Target, bacterial Fe2+ transport system protein A: MNLSEGNIHGKYCVISMDLAFQTQRRLQALGMTLDTEIEILHKKHNGTLAINLRGTRFALGKNISEHIEVVPCQKK

Starting binder, a nanobody: QVQLQESGGGLVQAGGSLRLSCAVSGSTSNIKRLDWYRQAPGKQRELVASLNRRGQIYYADSVKGRFTITRDNAKNTVYLQMNSLKPEDTAVYYCHAAVAIYPGSPSSIDYWGQGTQVTVSS

Structure prediction before any mutation:
Amino acid sequence: MNLSEGNIHGKYCVISMDLAFQTQRRLQALGMTLDTEIEILHKKHNGTLAINLRGTRFALGKNISEHIEVVPCQKK
Amino acid sequence: QVQLQESGGGLVQAGGSLRLSCAVSGSTSNIKRLDWYRQAPGKQRELVASLNRRGQIYYADSVKGRFTITRDNAKNTVYLQMNSLKPEDTAVYYCHAAVAIYPGSPSSIDYWGQGTQVTVSS
């Protein structure tokens, strides 16, 4: 599943990112790498997600979040 | 359409090794990811390892450092090398492909192999 399909308050682990190189580098610099946990805090009408990543909150447009593949976190 | 055929499962003593193979055939140009899942009796199917077309690799914490996913493009085959096997690794292992419905699509179709049994005795 991709991150744009996640539920509010859901916790997801990143398994794949297929984004433009500069966008992927920027997200990686903000701490988004494979196996990173993401919590969805809110979802706007236009599909923009507010997320929590390592304690930092920021927004992702749907054009970005739909290319981040995730699974529900299986960590305890 | 994509077809997946697993092989290489079997019975092995704890600490041993196995190499699983998944032969991939059909229309392979839109494959986004090739994965190994496993399902133990009474448990949900879980992702073990994932390899995408950009070469990014994911491992579940329970198998990091012991399992290695690789691909041989010439043979259209995906491998799972399983070392230092534990009884907890006993499961049916499934090959999985996520296939984009069109090039660049965020939407995908899931294809599954039939599964291969891995049994690790103590």

Residues are numbered sequentially along each chain, not by an antibody scheme. The site combines the target's strand residues V14 to M17, D35, E69 and V71, loop residues including D18, L19 and L34, and helical residues including Q24, E66 and H67. Every structure and binding outcome here is computed, not measured. Each candidate is compared with the working design, the best so far, initially the starting binder.

Are Y58W and S107D likely to make the binder stickier?

Result: No, likely unchanged. In CDR2, W58 keeps tyrosine's packing on target I15, reaches V71 and hydrogen-bonds to D35. Position 107 in CDR3 makes no steady contact either way. Binder K32 loses its salt bridge to target E69, possibly offsetting the gains. Neither change is kept.

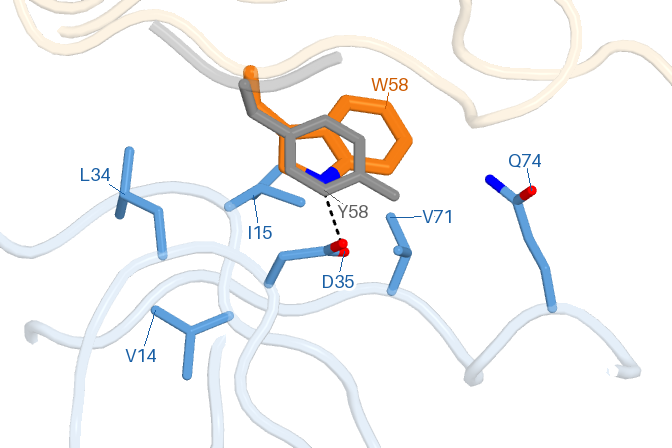
Y58W near target I15, D35 and V71, with the old side chain gray, the new orange and target residues blue. Only one of the repeated predictions is pictured each time, with dashes for its possible hydrogen bonds; some don't hold up in repeat predictions, and the text doesn't count them.

With R54A and Q56I, does the binder hold on differently?

Result: Yes, it is predicted to lose much of its hold. These CDR2 changes remove R54's salt bridge to target D18 and the side chains that hydrogen-bonded to target M17, L19 and Q24. No reliable pose emerges, plausibly because nonpolar replacements cannot supply those bonds.

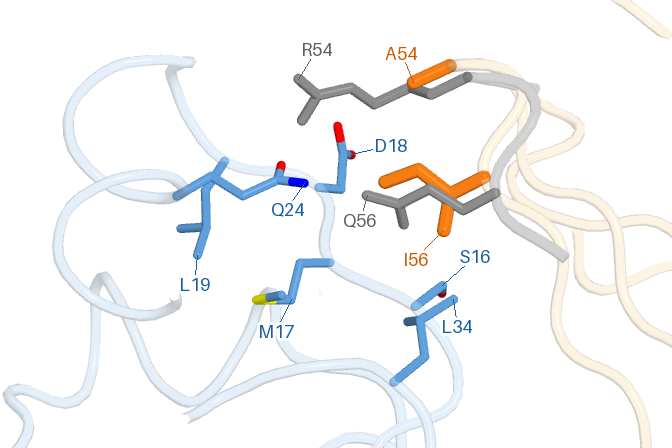
R54A and Q56I near target M17, D18, L19 and Q24.

Do R54K and I57F improve binding?

Result: No, a predicted regression. Lysine retains the charge but lacks arginine's broad hydrogen-bonding group, while phenylalanine enlarges a residue that only grazed target L34. The pose is uncertain, so neither explanation can be checked.

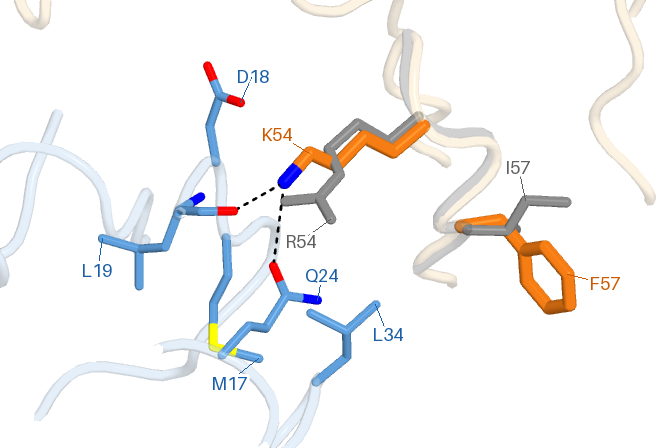
R54K and I57F near target D18, Q24 and L34.

Are Q56L and Y58F likely to add stickiness?

Result: No, likely less sticky. Binder Q56 hydrogen-bonded to the backbone of target M17, and Y58 lay against I15 and D35. Both replacements remove polar groups, which may matter, but the model cannot place this candidate confidently.

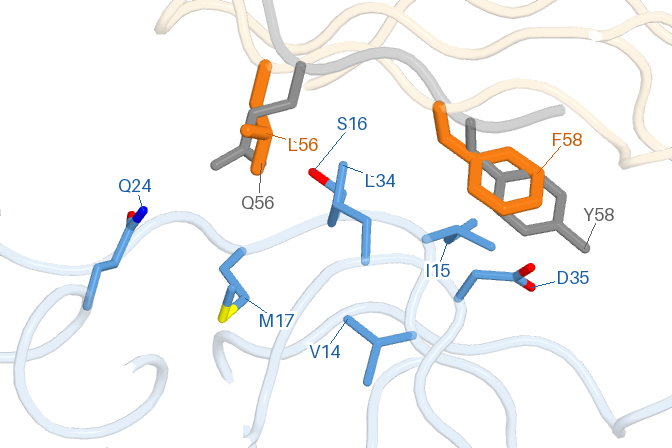
Q56L and Y58F near target I15, M17 and D35.

Do R33K and R54H alter the binder's hold?

Result: Not really; the prediction is about the same. In CDR1, K33 preserves the salt bridge to target E69 and packs on S16 instead of I15. H54 packs against and hydrogen-bonds to target D18, suggesting that a polar ring can stand in for arginine. The starting binder stays.

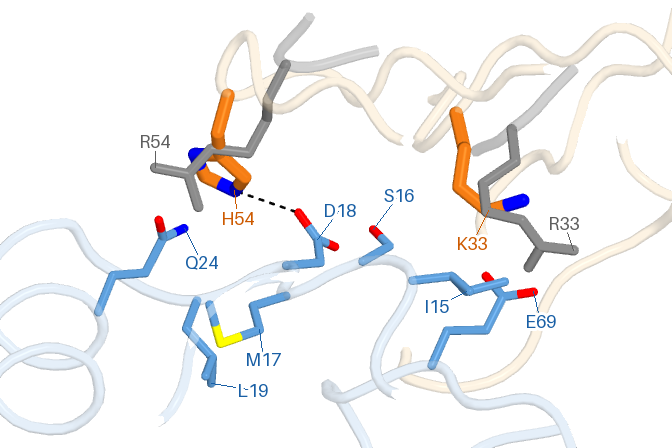
R33K and R54H near target S16, D18 and E69.

Do R54Y and A100R represent an improvement?

Result: Yes, a predicted improvement. Y54 gives up arginine's salt bridge but packs on and hydrogen-bonds to target D18. R100, replacing a CDR3 alanine with no steady contact, now supplies a salt bridge to that aspartate. Binder K32 and R33 also gain packing. Credit cannot be divided between the changes, and both enter the working design.

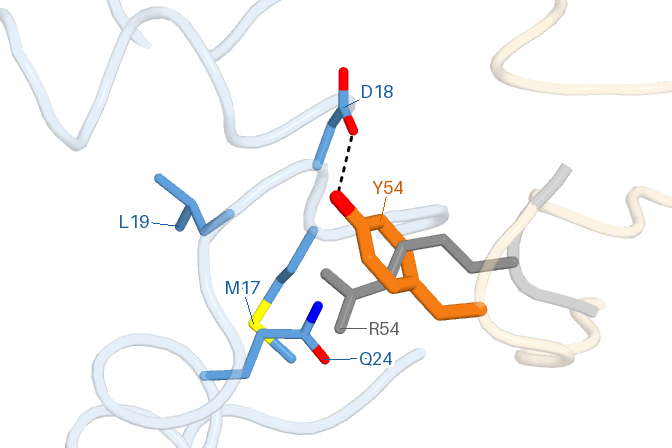
R54Y near target D18, L19 and Q24.

Are N52E and P106S likely to make it stickier?

Result: No, likely far less sticky. N52 in CDR2 hydrogen-bonded to target S16, and P106 in CDR3 rested on E66 and H67. No dependable pose remains. Glutamate may be unwelcome near the acidic target D18, and serine may loosen the loop.

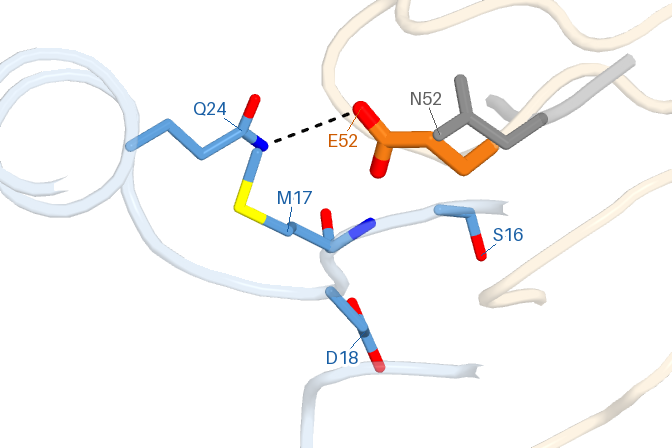
N52E near target S16 and D18.

Does swapping in Y54T and G104D affect its hold?

Result: Yes, it loses hold in the prediction. T54 has no steady contact, apparently too short to replace tyrosine against target D18. In CDR3, D104 only brushes target H67, as glycine did. Binder K32 and R33 also lose some packing.

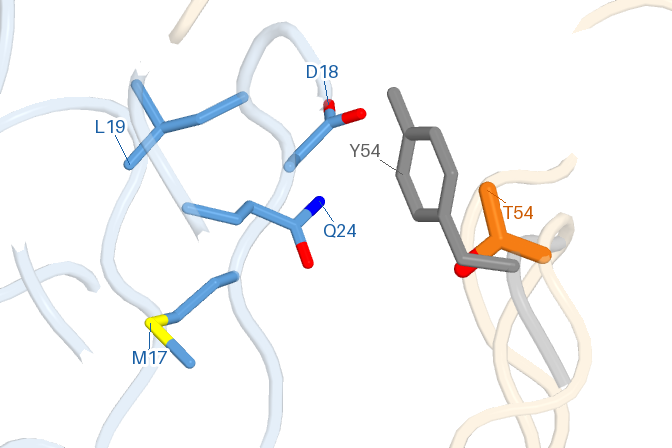
Y54T near target D18 and L19.

Are I57L and P106S an improvement?

Result: No, a computed regression. L57 skims target L34 just as isoleucine did. S106 keeps contact with target E66 but loses H67, suggesting that proline's rigid ring suits this helix better.

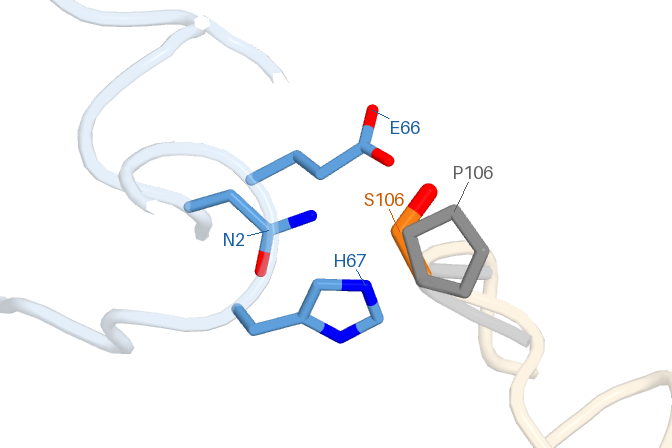
P106S near target E66 and H67.

Should N52Q and R100N make the binder stickier?

Result: No, it is expected to be much less sticky. Glutamine lengthens the side chain that bonded to target S16, and asparagine removes the charge that paired with D18. Either could matter, and no trustworthy pose separates them.

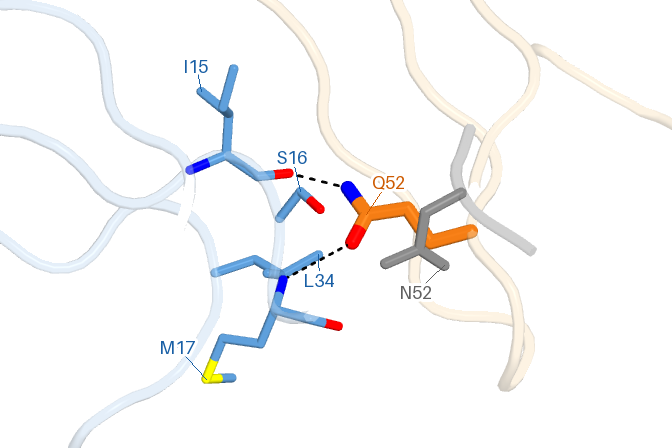
N52Q near target S16 and M17.

With Y54V and Y58F, does it hold on differently?

Result: Yes, a weaker hold is predicted. V54 loses tyrosine's hydrogen bond and packing with target D18, whereas F58 still lies against target I15 and D35. That points toward position 54, although the missing hydroxyl at 58 could contribute.

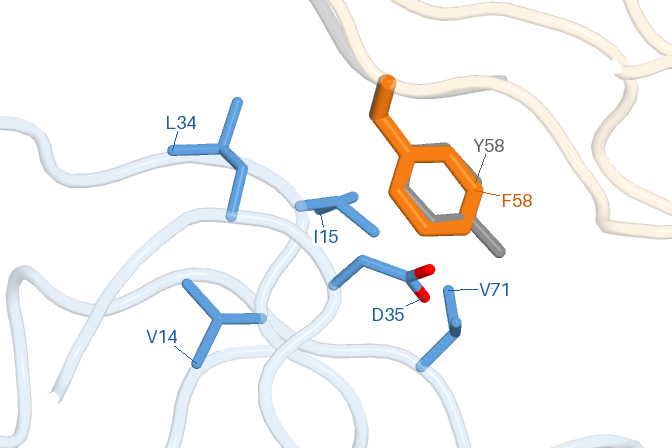
Y58F near target I15 and D35.

Do Y54R and Y102W improve binding?

Result: No, a large predicted regression. R54 recovers its original bonds to target D18, L19 and Q24, and CDR3 position 102 has no steady contact before or after. Binder K32 and R33 lose packing, however. Perhaps R54 and R100 compete around one aspartate.

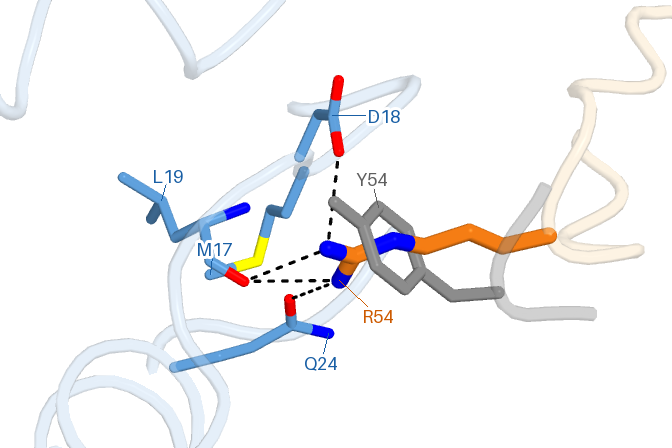
Y54R near target D18, L19 and Q24.

Are N52D and Y58V likely to increase stickiness?

Result: No, likely far less sticky. D52 retains the hydrogen bond to target S16, and V58 still touches I15 and D35, adding L34. These contacts do not explain the drop. Added negative charge, the missing ring or reduced packing by binder K32 and R33 might.

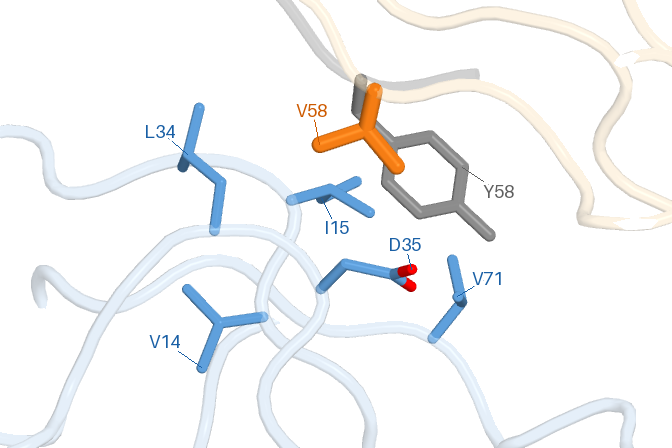
Y58V near target I15, L34 and D35.

Do R53L and Y54R alter the hold?

Result: Yes, the modelled hold weakens. In CDR2, L53 loses arginine's marginal contact with target D18. R54 again restores its polar bonds while binder K32 and R33 lose packing. The repetition suggests that tyrosine is preferable at 54 when R100 is present.

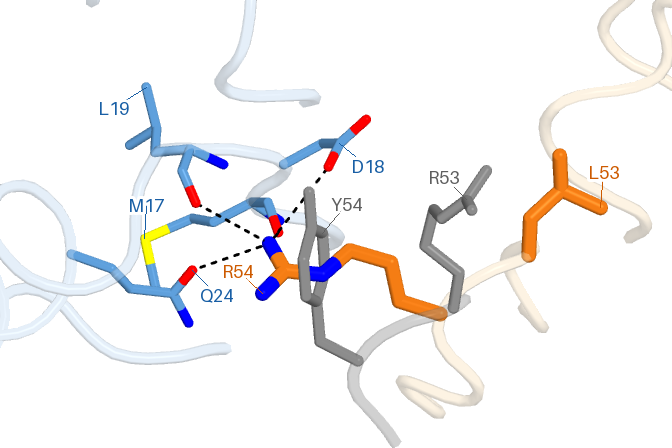
R53L and Y54R near target D18, L19 and Q24.

Do R33K and S105T represent an improvement?

Result: No, a steep predicted regression, without a credible pose. Binder R33 lay across target I15, S16 and E69, forming a salt bridge with the last, while S105 in CDR3 scarcely met H67. R33K was tolerated earlier, so the threonine or the altered surroundings may be responsible.

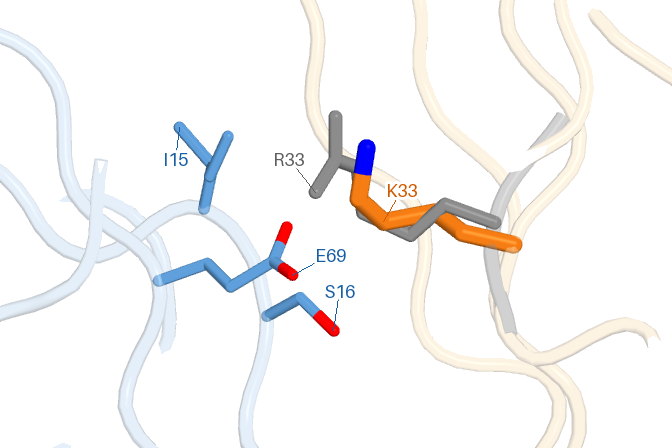
R33K near target I15, S16 and E69.

Are Q56F and P106S likely to make it stickier?

Result: No, likely much less sticky. F56 spreads over target V14 to M17 and L34 but gives up glutamine's hydrogen bond, which in the working design goes to Q24. S106 again loses target H67, and binder K32 and R33 lose packing. The bulky ring may gain contact at their expense.

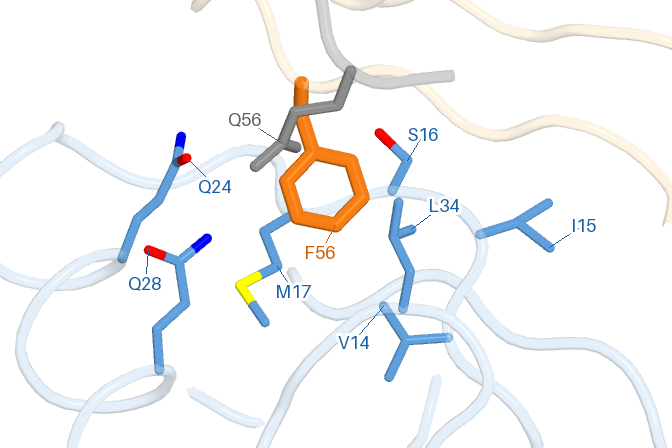
Q56F near target M17, Q24 and L34.

Does swapping in Y58R and P106R affect the hold?

Result: Yes, it is predicted to lose hold badly, and its placement is unresolved. The replaced rings packed on target I15 and D35, and on E66 and H67, respectively. Nearby acids might seem to invite arginine, but flexible charged chains may replace that packing poorly.

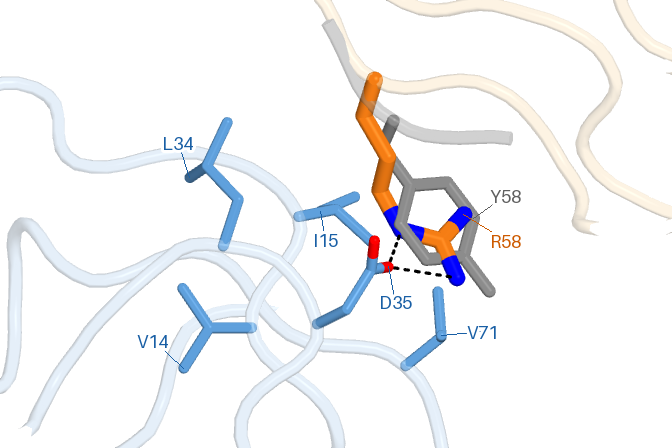
Y58R near target I15 and D35.

Do I57A and Y58W improve binding?

Result: Yes, a predicted improvement, and both changes are kept. A57 stays at the fringe of target L34. W58 retains packing on target I15 and D35, adds V71 and hydrogen-bonds to D35. Binder Y54 trades target D18 for the L19 backbone, and binder Q56 loses its bond to Q24. Y58W with S107D brought no gain earlier, so tryptophan's benefit may depend on the accompanying residues.

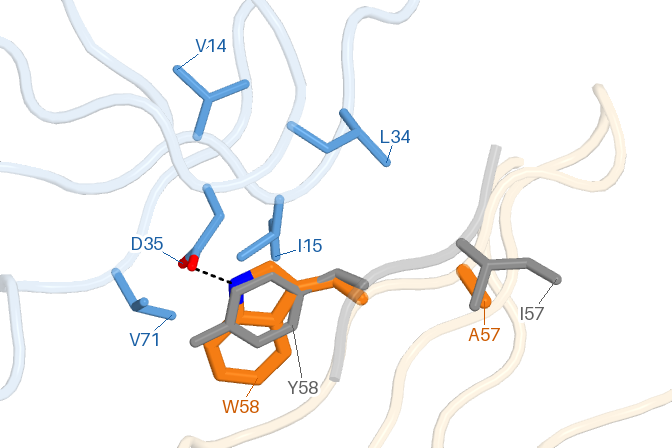
I57A and Y58W near target I15, L34, D35 and V71.

Are R33W and P106V likely to add stickiness?

Result: No, likely far less sticky. W33 replaces the salt bridge to target E69 with a hydrogen bond and leaves I15 and S16. V106 moves from target E66 toward N63. The pose shifts, and binder K32 also loses its E69 salt bridge, suggesting that the new contacts cannot replace the charge pairing.

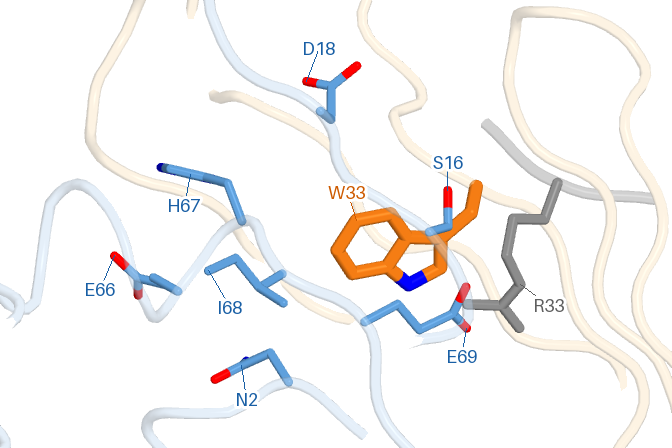
R33W near target D18, H67 and E69.

The best design overall carries R54Y, I57A, Y58W and A100R: QVQLQESGGGLVQAGGSLRLSCAVSGSTSNIKRLDWYRQAPGKQRELVASLNRYGQAWYADSVKGRFTITRDNAKNTVYLQMNSLKPEDTAVYYCHAAVRIYPGSPSSIDYWGQGTQVTVSS

It is predicted to bind far better than the starting binder, with moderate confidence in the modelled interface.

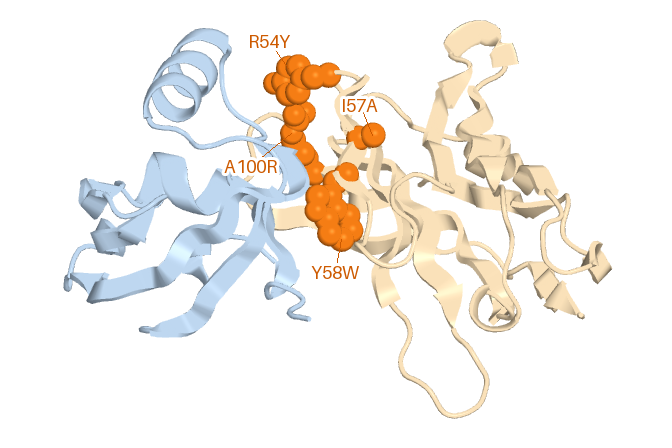
The final complex, target pale blue and binder pale orange, with side chains that differ from the start as orange spheres.

Because changes came in pairs, preferences at single positions are inferences. The predictions favor positive binder side chains facing the target's acids: K32 and R33 at E69, R100 at D18 and framework K64 at D35. They favor tyrosine at binder 54 beside target D18 and L19, and tryptophan at 58, whose ring covers target I15 and V71 while its NH can bond to D35. Binder N52 supplies a short, neutral partner for target S16, and P106 a compact ring against E66 and H67, while alanine suffices at 57.

The predictions argue against replacing binder N52 or P106, making 56 hydrophobic, and putting small side chains at 54 or arginine there alongside R100. Extra contacts are a poor guide when binder K32 and R33 lose their packing on the target.